Biochemist: The target is an HTH araC/xylS-type domain-containing protein from Prolixibacteraceae: MNKLGIHDMTVELGKIEIMGELSEKKLQMFDAALRNAGLELIRDKKMQHIEKIKAAIYELVYLEDDLPKPNNSDYISKKVSLSYTYINTVFSEMLGTTIEKYIIEQRIERVKELLAYTELSLTDMAFKLHFSSVAHLSSQFKKLTGVNPSFYQKLRNRGKVKP

The starting nanobody, numbered sequentially along its chain, is: DVQLQASGGGSVQAGGSLRLSCVASQNSVGFAPMGWYRQVPGSQRERVALIARDFITYAGSVEGRFTISRDNAKNSIYLQMNNLKPEDSAVYYCRADYARSYWGQGTQVTVSS

Structural biologist: However plausible they seem, all the structures and binding effects here are computed, not measured.

Biochemist: Would L50->A/F55->Y/R95->H be a gain or a loss for binding to the target?

Structural biologist: A predicted gain, so all three swaps carry forward. In CDR2, L50 only grazes target Y62, whereas A50 rests against target L63. Y55 keeps the old ring's contact with target Y58, adds target A55 and hydrogen-bonds to target E59. The pose shifts, with CDR3 position 95 and framework Y37 moving from target E64 to D65. No single swap can take the credit.

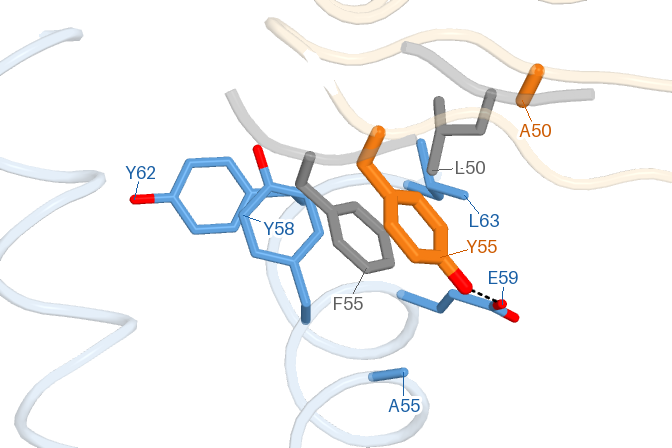
F55->Y and L50->A near target Y58, E59 and L63, with old side chains gray, new ones orange and target residues blue. These views use one predicted model apiece and draw its polar contacts as dashes; the discussion ignores those that don't recur across predictions.

Biochemist: If the Y98->D variant were made, would it lose grip?

Structural biologist: No, its predicted grip stays about the same, and we keep Y98. This CDR3 tyrosine only brushes target L114 and T118, so there is probably little to lose, even though aspartate makes no lasting contact and some CDR1 packing slips.

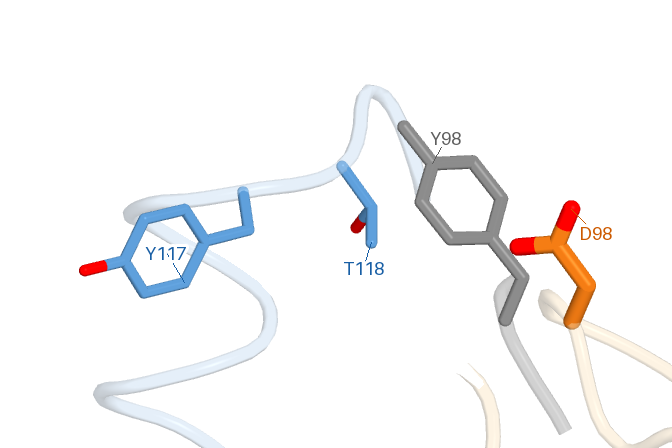
Y98->D near target Y117 and T118.

Biochemist: Does the F31->M variant hold on more tightly?

Structural biologist: Seemingly not; its modelled grip stays similar. F31, in CDR1, lies against target E113, Y117 and T118, while methionine only skims Y117. The contacts don't explain why that costs so little. F31 stays.

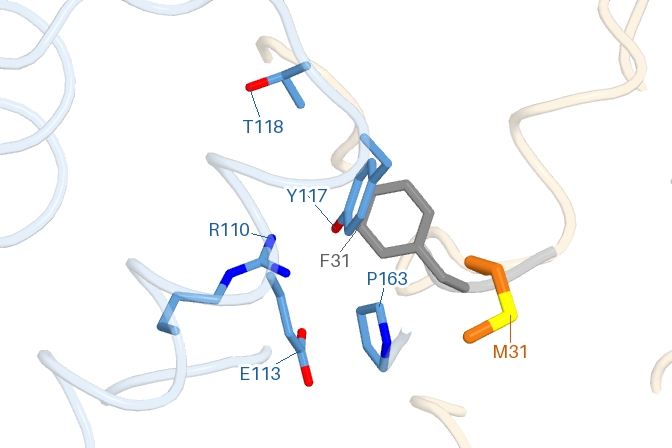
F31->M near target E113, Y117 and T118.

Biochemist: Is F31->M/A52->S/D97->R a gain or a loss?

Structural biologist: A large predicted loss, with no reliable binding pose. In the best design so far, CDR2's A52 sits against target Y58, and CDR3's D97 forms salt bridges with target R110 and K128. F31->M is tolerated alone, so I suspect the charge reversal beside those basic residues, though A52->S may contribute.

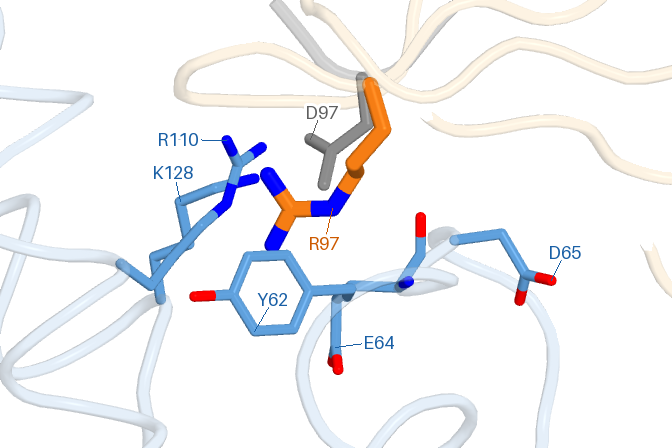
D97->R overlaid on the earlier design's pose, near target R110 and K128.

Biochemist: Would Y98->V loosen the grip?

Structural biologist: No, it is computed to stay much the same, so we leave this swap out. Like tyrosine, valine makes only glancing contacts, here with target R110, L114 and K128. This side chain seems to matter little in the current design.

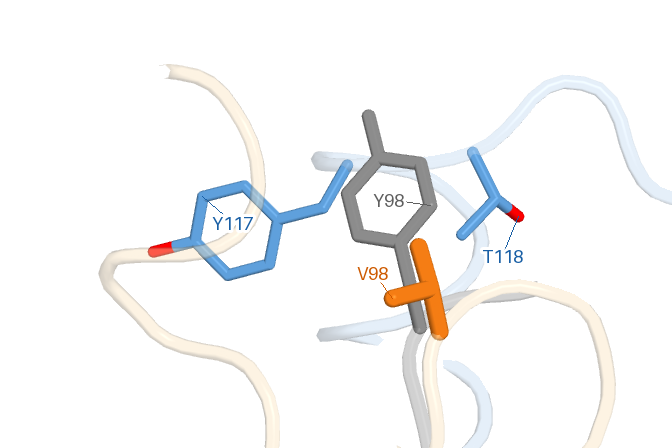
Y98->V near target Y117 and T118.

Biochemist: Does S28->G hold on more tightly?

Structural biologist: Seemingly not; the prediction is similar. Neither serine nor glycine at this CDR1 position touches the target consistently, and S28 stays.

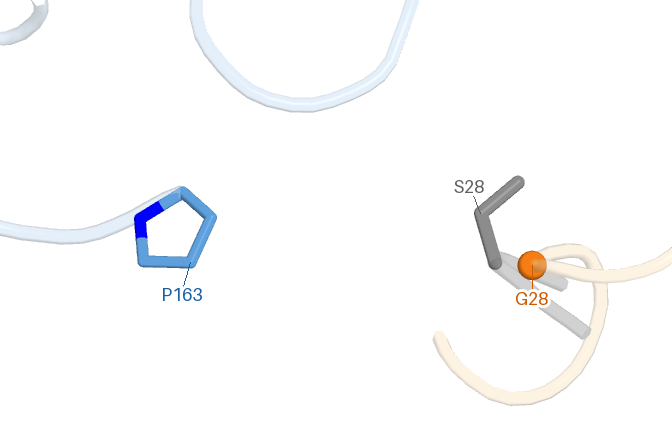
S28->G with target P163.

Biochemist: Would D97->Y be a gain or a loss?

Structural biologist: A large loss, as modelled. Tyrosine leans on target E64 and K128, but the salt bridges to R110 and K128 disappear, as does the backbone hydrogen bond to R110. Packing apparently cannot replace a negative charge here, which fits the result for the variant containing R97.

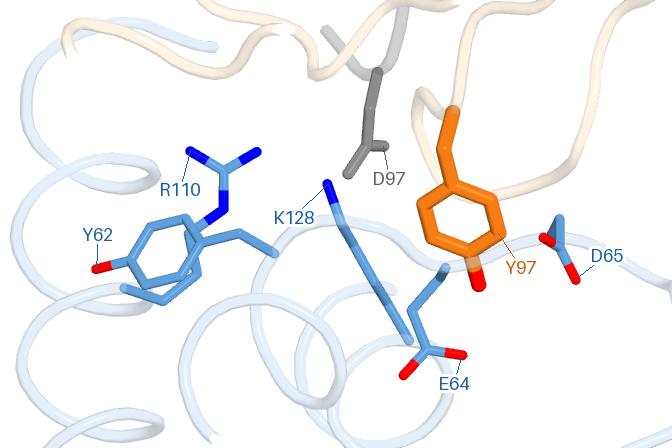
D97->Y near target E64, R110 and K128.

Biochemist: If S28->T/T57->N/H95->R were made, would it lose grip?

Structural biologist: Yes, its grip is predicted to loosen. Position 28 remains out of contact. In CDR2, N57 keeps threonine's hydrogen bond to target E59 but packs against L63 instead. R95 gains a salt bridge to target D65, yet binder Y37 loses target L67 and binder W103 loses its hydrogen bond to target D66. Those losses may outweigh the new bridge, but I can't single out one swap.

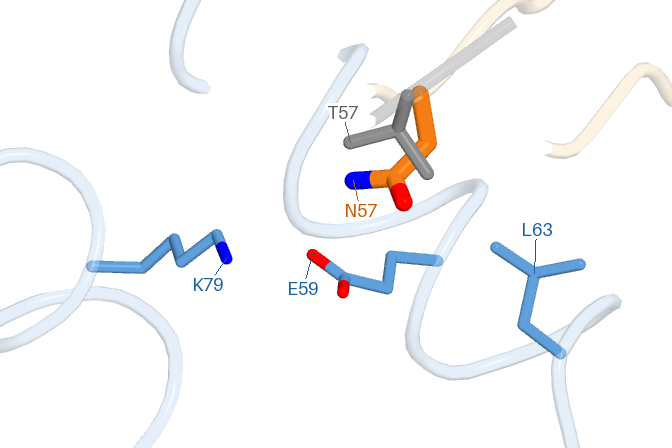
T57->N near target E59, L63 and K79.

Biochemist: Does S28->P/P33->K/R53->K hold on more tightly?

Structural biologist: Seemingly not; its predicted grip is far weaker, and no dependable pose emerges. CDR1's P33 normally nestles against target Y62 and R110, and CDR2's R53 pairs with target E113. A long, positive lysine beside R110 could be the trouble, but the other swaps aren't cleared.

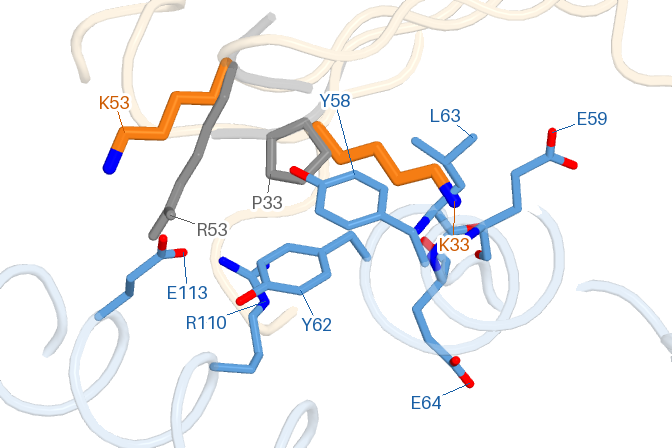
R53->K and P33->K overlaid on the earlier design's pose, near target Y62, R110 and E113.

Biochemist: Is Y55->M a gain or a loss?

Structural biologist: A predicted loss. Tyrosine lies along the target helix at A55, Y58 and E59, hydrogen-bonding to E59. Methionine retains only Y58, probably because it offers neither a broad ring nor a hydroxyl.

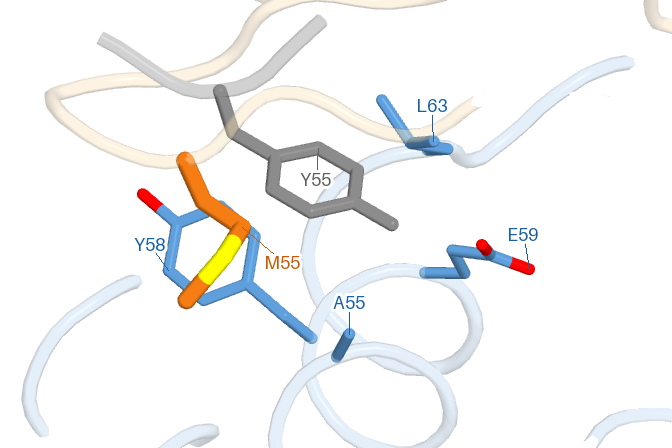
Y55->M near target A55, Y58 and E59.

Biochemist: Would the A99->T variant lose grip?

Structural biologist: No, its modelled grip tightens, and it becomes the best design so far. Alanine at this CDR3 position touches target L120; the branched threonine reaches T118 too. Binder F31 also gains target L114, and the backbone of binder Y98 hydrogen-bonds to target K128. A little extra bulk seems to seat the loop better.

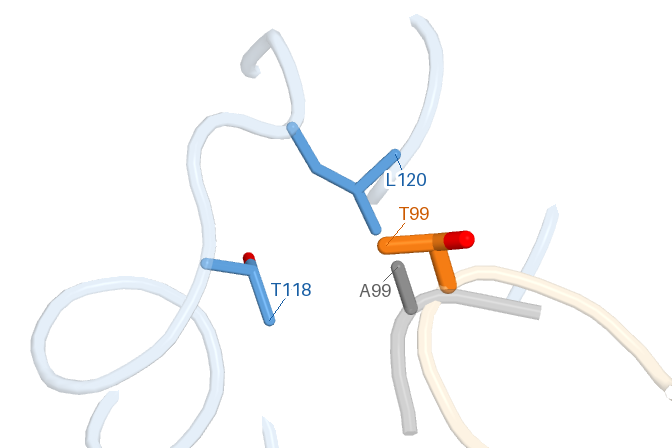
A99->T near target T118 and L120.

Biochemist: With T99 in place, does H95->L hold on more tightly?

Structural biologist: Seemingly not; predicted binding falls sharply, with no trustworthy pose. Histidine rests against target D65, in an acidic loop. Histidine and arginine both give a bound pose, so a purely hydrophobic side chain is probably a poor neighbor for those carboxylates.

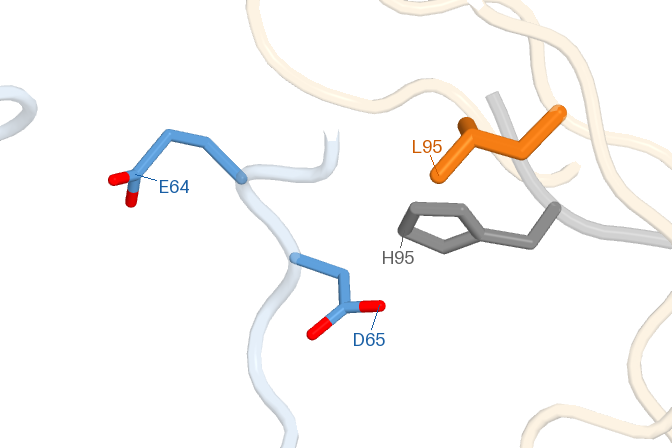
H95->L near target E64 and D65.

Biochemist: Would P33->Q/Y98->P/T99->R be a gain or a loss?

Structural biologist: A large computed loss. Q33 leaves target Y62 and R110 for L63 and E64. Y98, by now hydrogen-bonded to target Y117 and K128, gives way to a proline with no stable contact. R99 only brushes target L120 and K128, and binder F31 loses L114, Y117 and T118. That whole patch seems to loosen, though the swaps can't be separated.

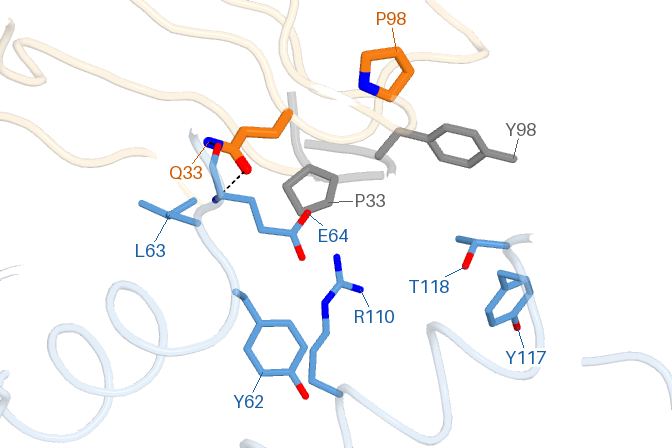
P33->Q and Y98->P near target Y62, E64, R110 and Y117.

Biochemist: If Y55->R were made, would it lose grip?

Structural biologist: Yes, the prediction is a looser grip. Arginine might seem a natural partner for target E59, but it forms no salt bridge and, like methionine, keeps only target Y58. Tyrosine's shape and hydroxyl appear to matter more than opposite charge.

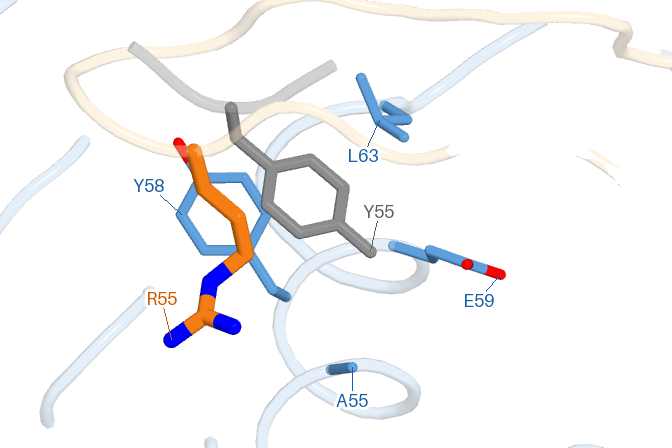
Y55->R near target Y58 and E59.

Biochemist: Does F31->W/A52->P/S101->R hold on more tightly?

Structural biologist: Seemingly not; its modelled grip is much looser. W31 misses target L114. P52 adds packing against target Y62 and L63 but loses alanine's backbone hydrogen bond to target Y58. In CDR3, R101 forms a salt bridge with target D66, yet binder Y37 loses D65 and L67. As in the R95 variant, a new bridge comes with lost framework contacts, and the cause isn't isolated.

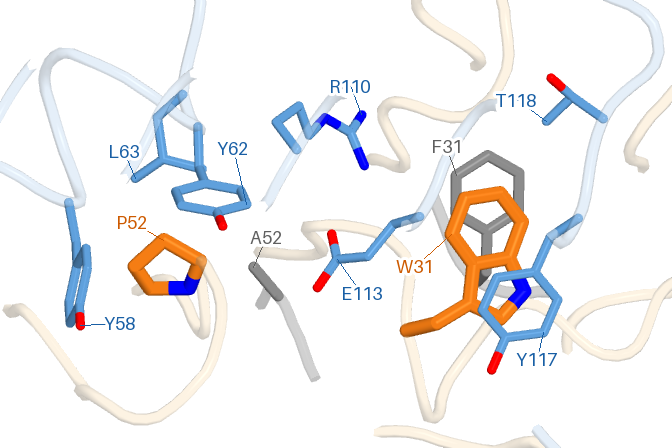
F31->W and A52->P near target Y58, Y62, E113 and Y117.

Biochemist: Is F31->Y a gain or a loss?

Structural biologist: Neither one, by prediction, so F31 remains. Tyrosine keeps target Y117 and T118 while giving up E113 and L114. Together with methionine, that suggests a fairly forgiving position.

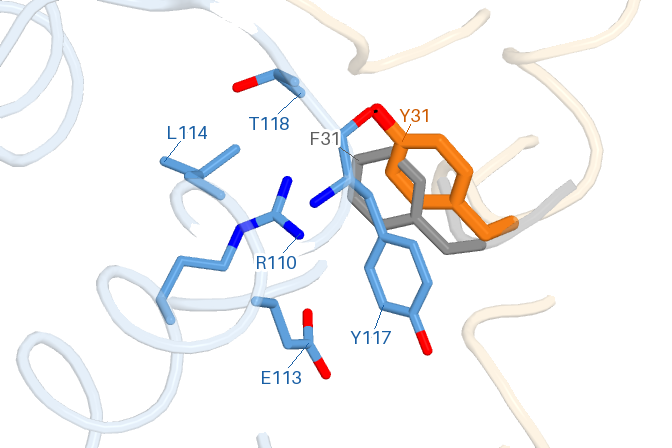
F31->Y near target E113, L114, Y117 and T118.

Biochemist: Would A50->M lose grip?

Structural biologist: Yes, it is expected to loosen. Methionine keeps alanine's contact with target L63 and reaches E59, but binder Y55 loses its hydrogen bond to E59, and framework R47 loses its bond to the L63 backbone. The longer side chain probably crowds its neighbors.

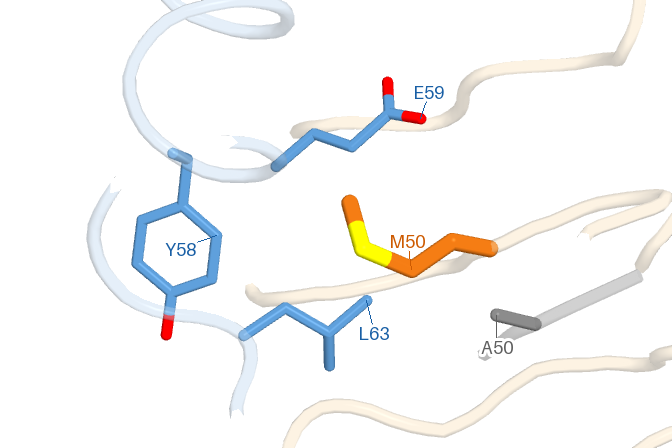
A50->M near target E59 and L63.

Biochemist: Does S101->Y hold on more tightly?

Structural biologist: Seemingly yes; the prediction improves, and we keep the swap. Serine touches only target D66, hydrogen-bonding to its backbone. Tyrosine gives up that bond but spreads across E64, D65 and D66, and the broader contact probably more than compensates.

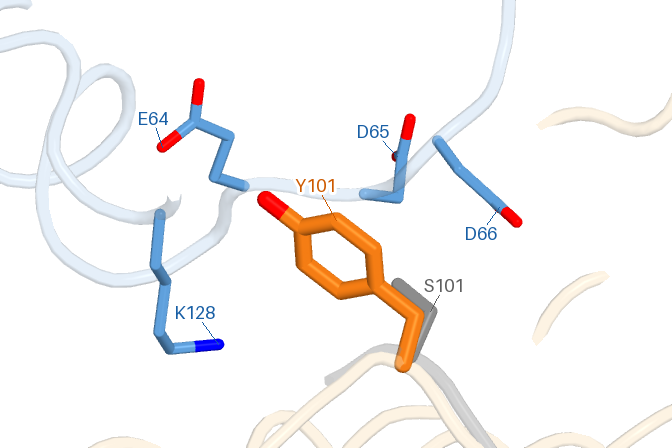
S101->Y near target E64, D65 and D66.

Biochemist: Which design is best overall?

Structural biologist: The one carrying L50->A/F55->Y/R95->H/A99->T/S101->Y, predicted to bind far better than the start: DVQLQASGGGSVQAGGSLRLSCVASQNSVGFAPMGWYRQVPGSQRERVAAIARDYITYAGSVEGRFTISRDNAKNSIYLQMNNLKPEDSAVYYCHADYTRYYWGQGTQVTVSS

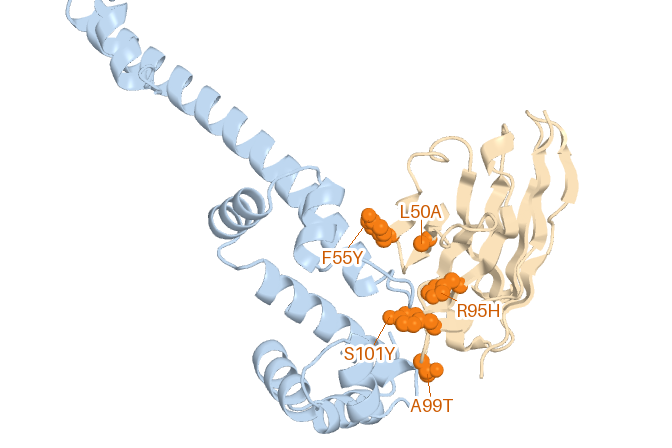
The final complex, with the target pale blue, the binder pale orange and the changed side chains as orange spheres.

Biochemist: What does this target want from a binder?

Structural biologist: The predictions favor an acidic side chain at binder position 97, facing target R110 and K128, and a modest, branched threonine at 99 against target T118 and L120. Around target Y58, E59 and L63, they favor tyrosine at binder 55 and a small residue at 50. Along the target's loop from E64 to L67, they favor histidine at binder 95 and tyrosine at 101, with framework Y37 and W103 still in contact.

Binder P33, A52 and R53 seem worth keeping, though they change only in combinations, while 28, 31 and, at least before T99 arrives, 98 tolerate some variation. The predictions argue against removing the charge at 97, putting leucine at 95, adding bulk at 50, or trading the tyrosine at 55 for a flexible chain. Nor do they reliably reward a new salt bridge when surrounding contacts are lost.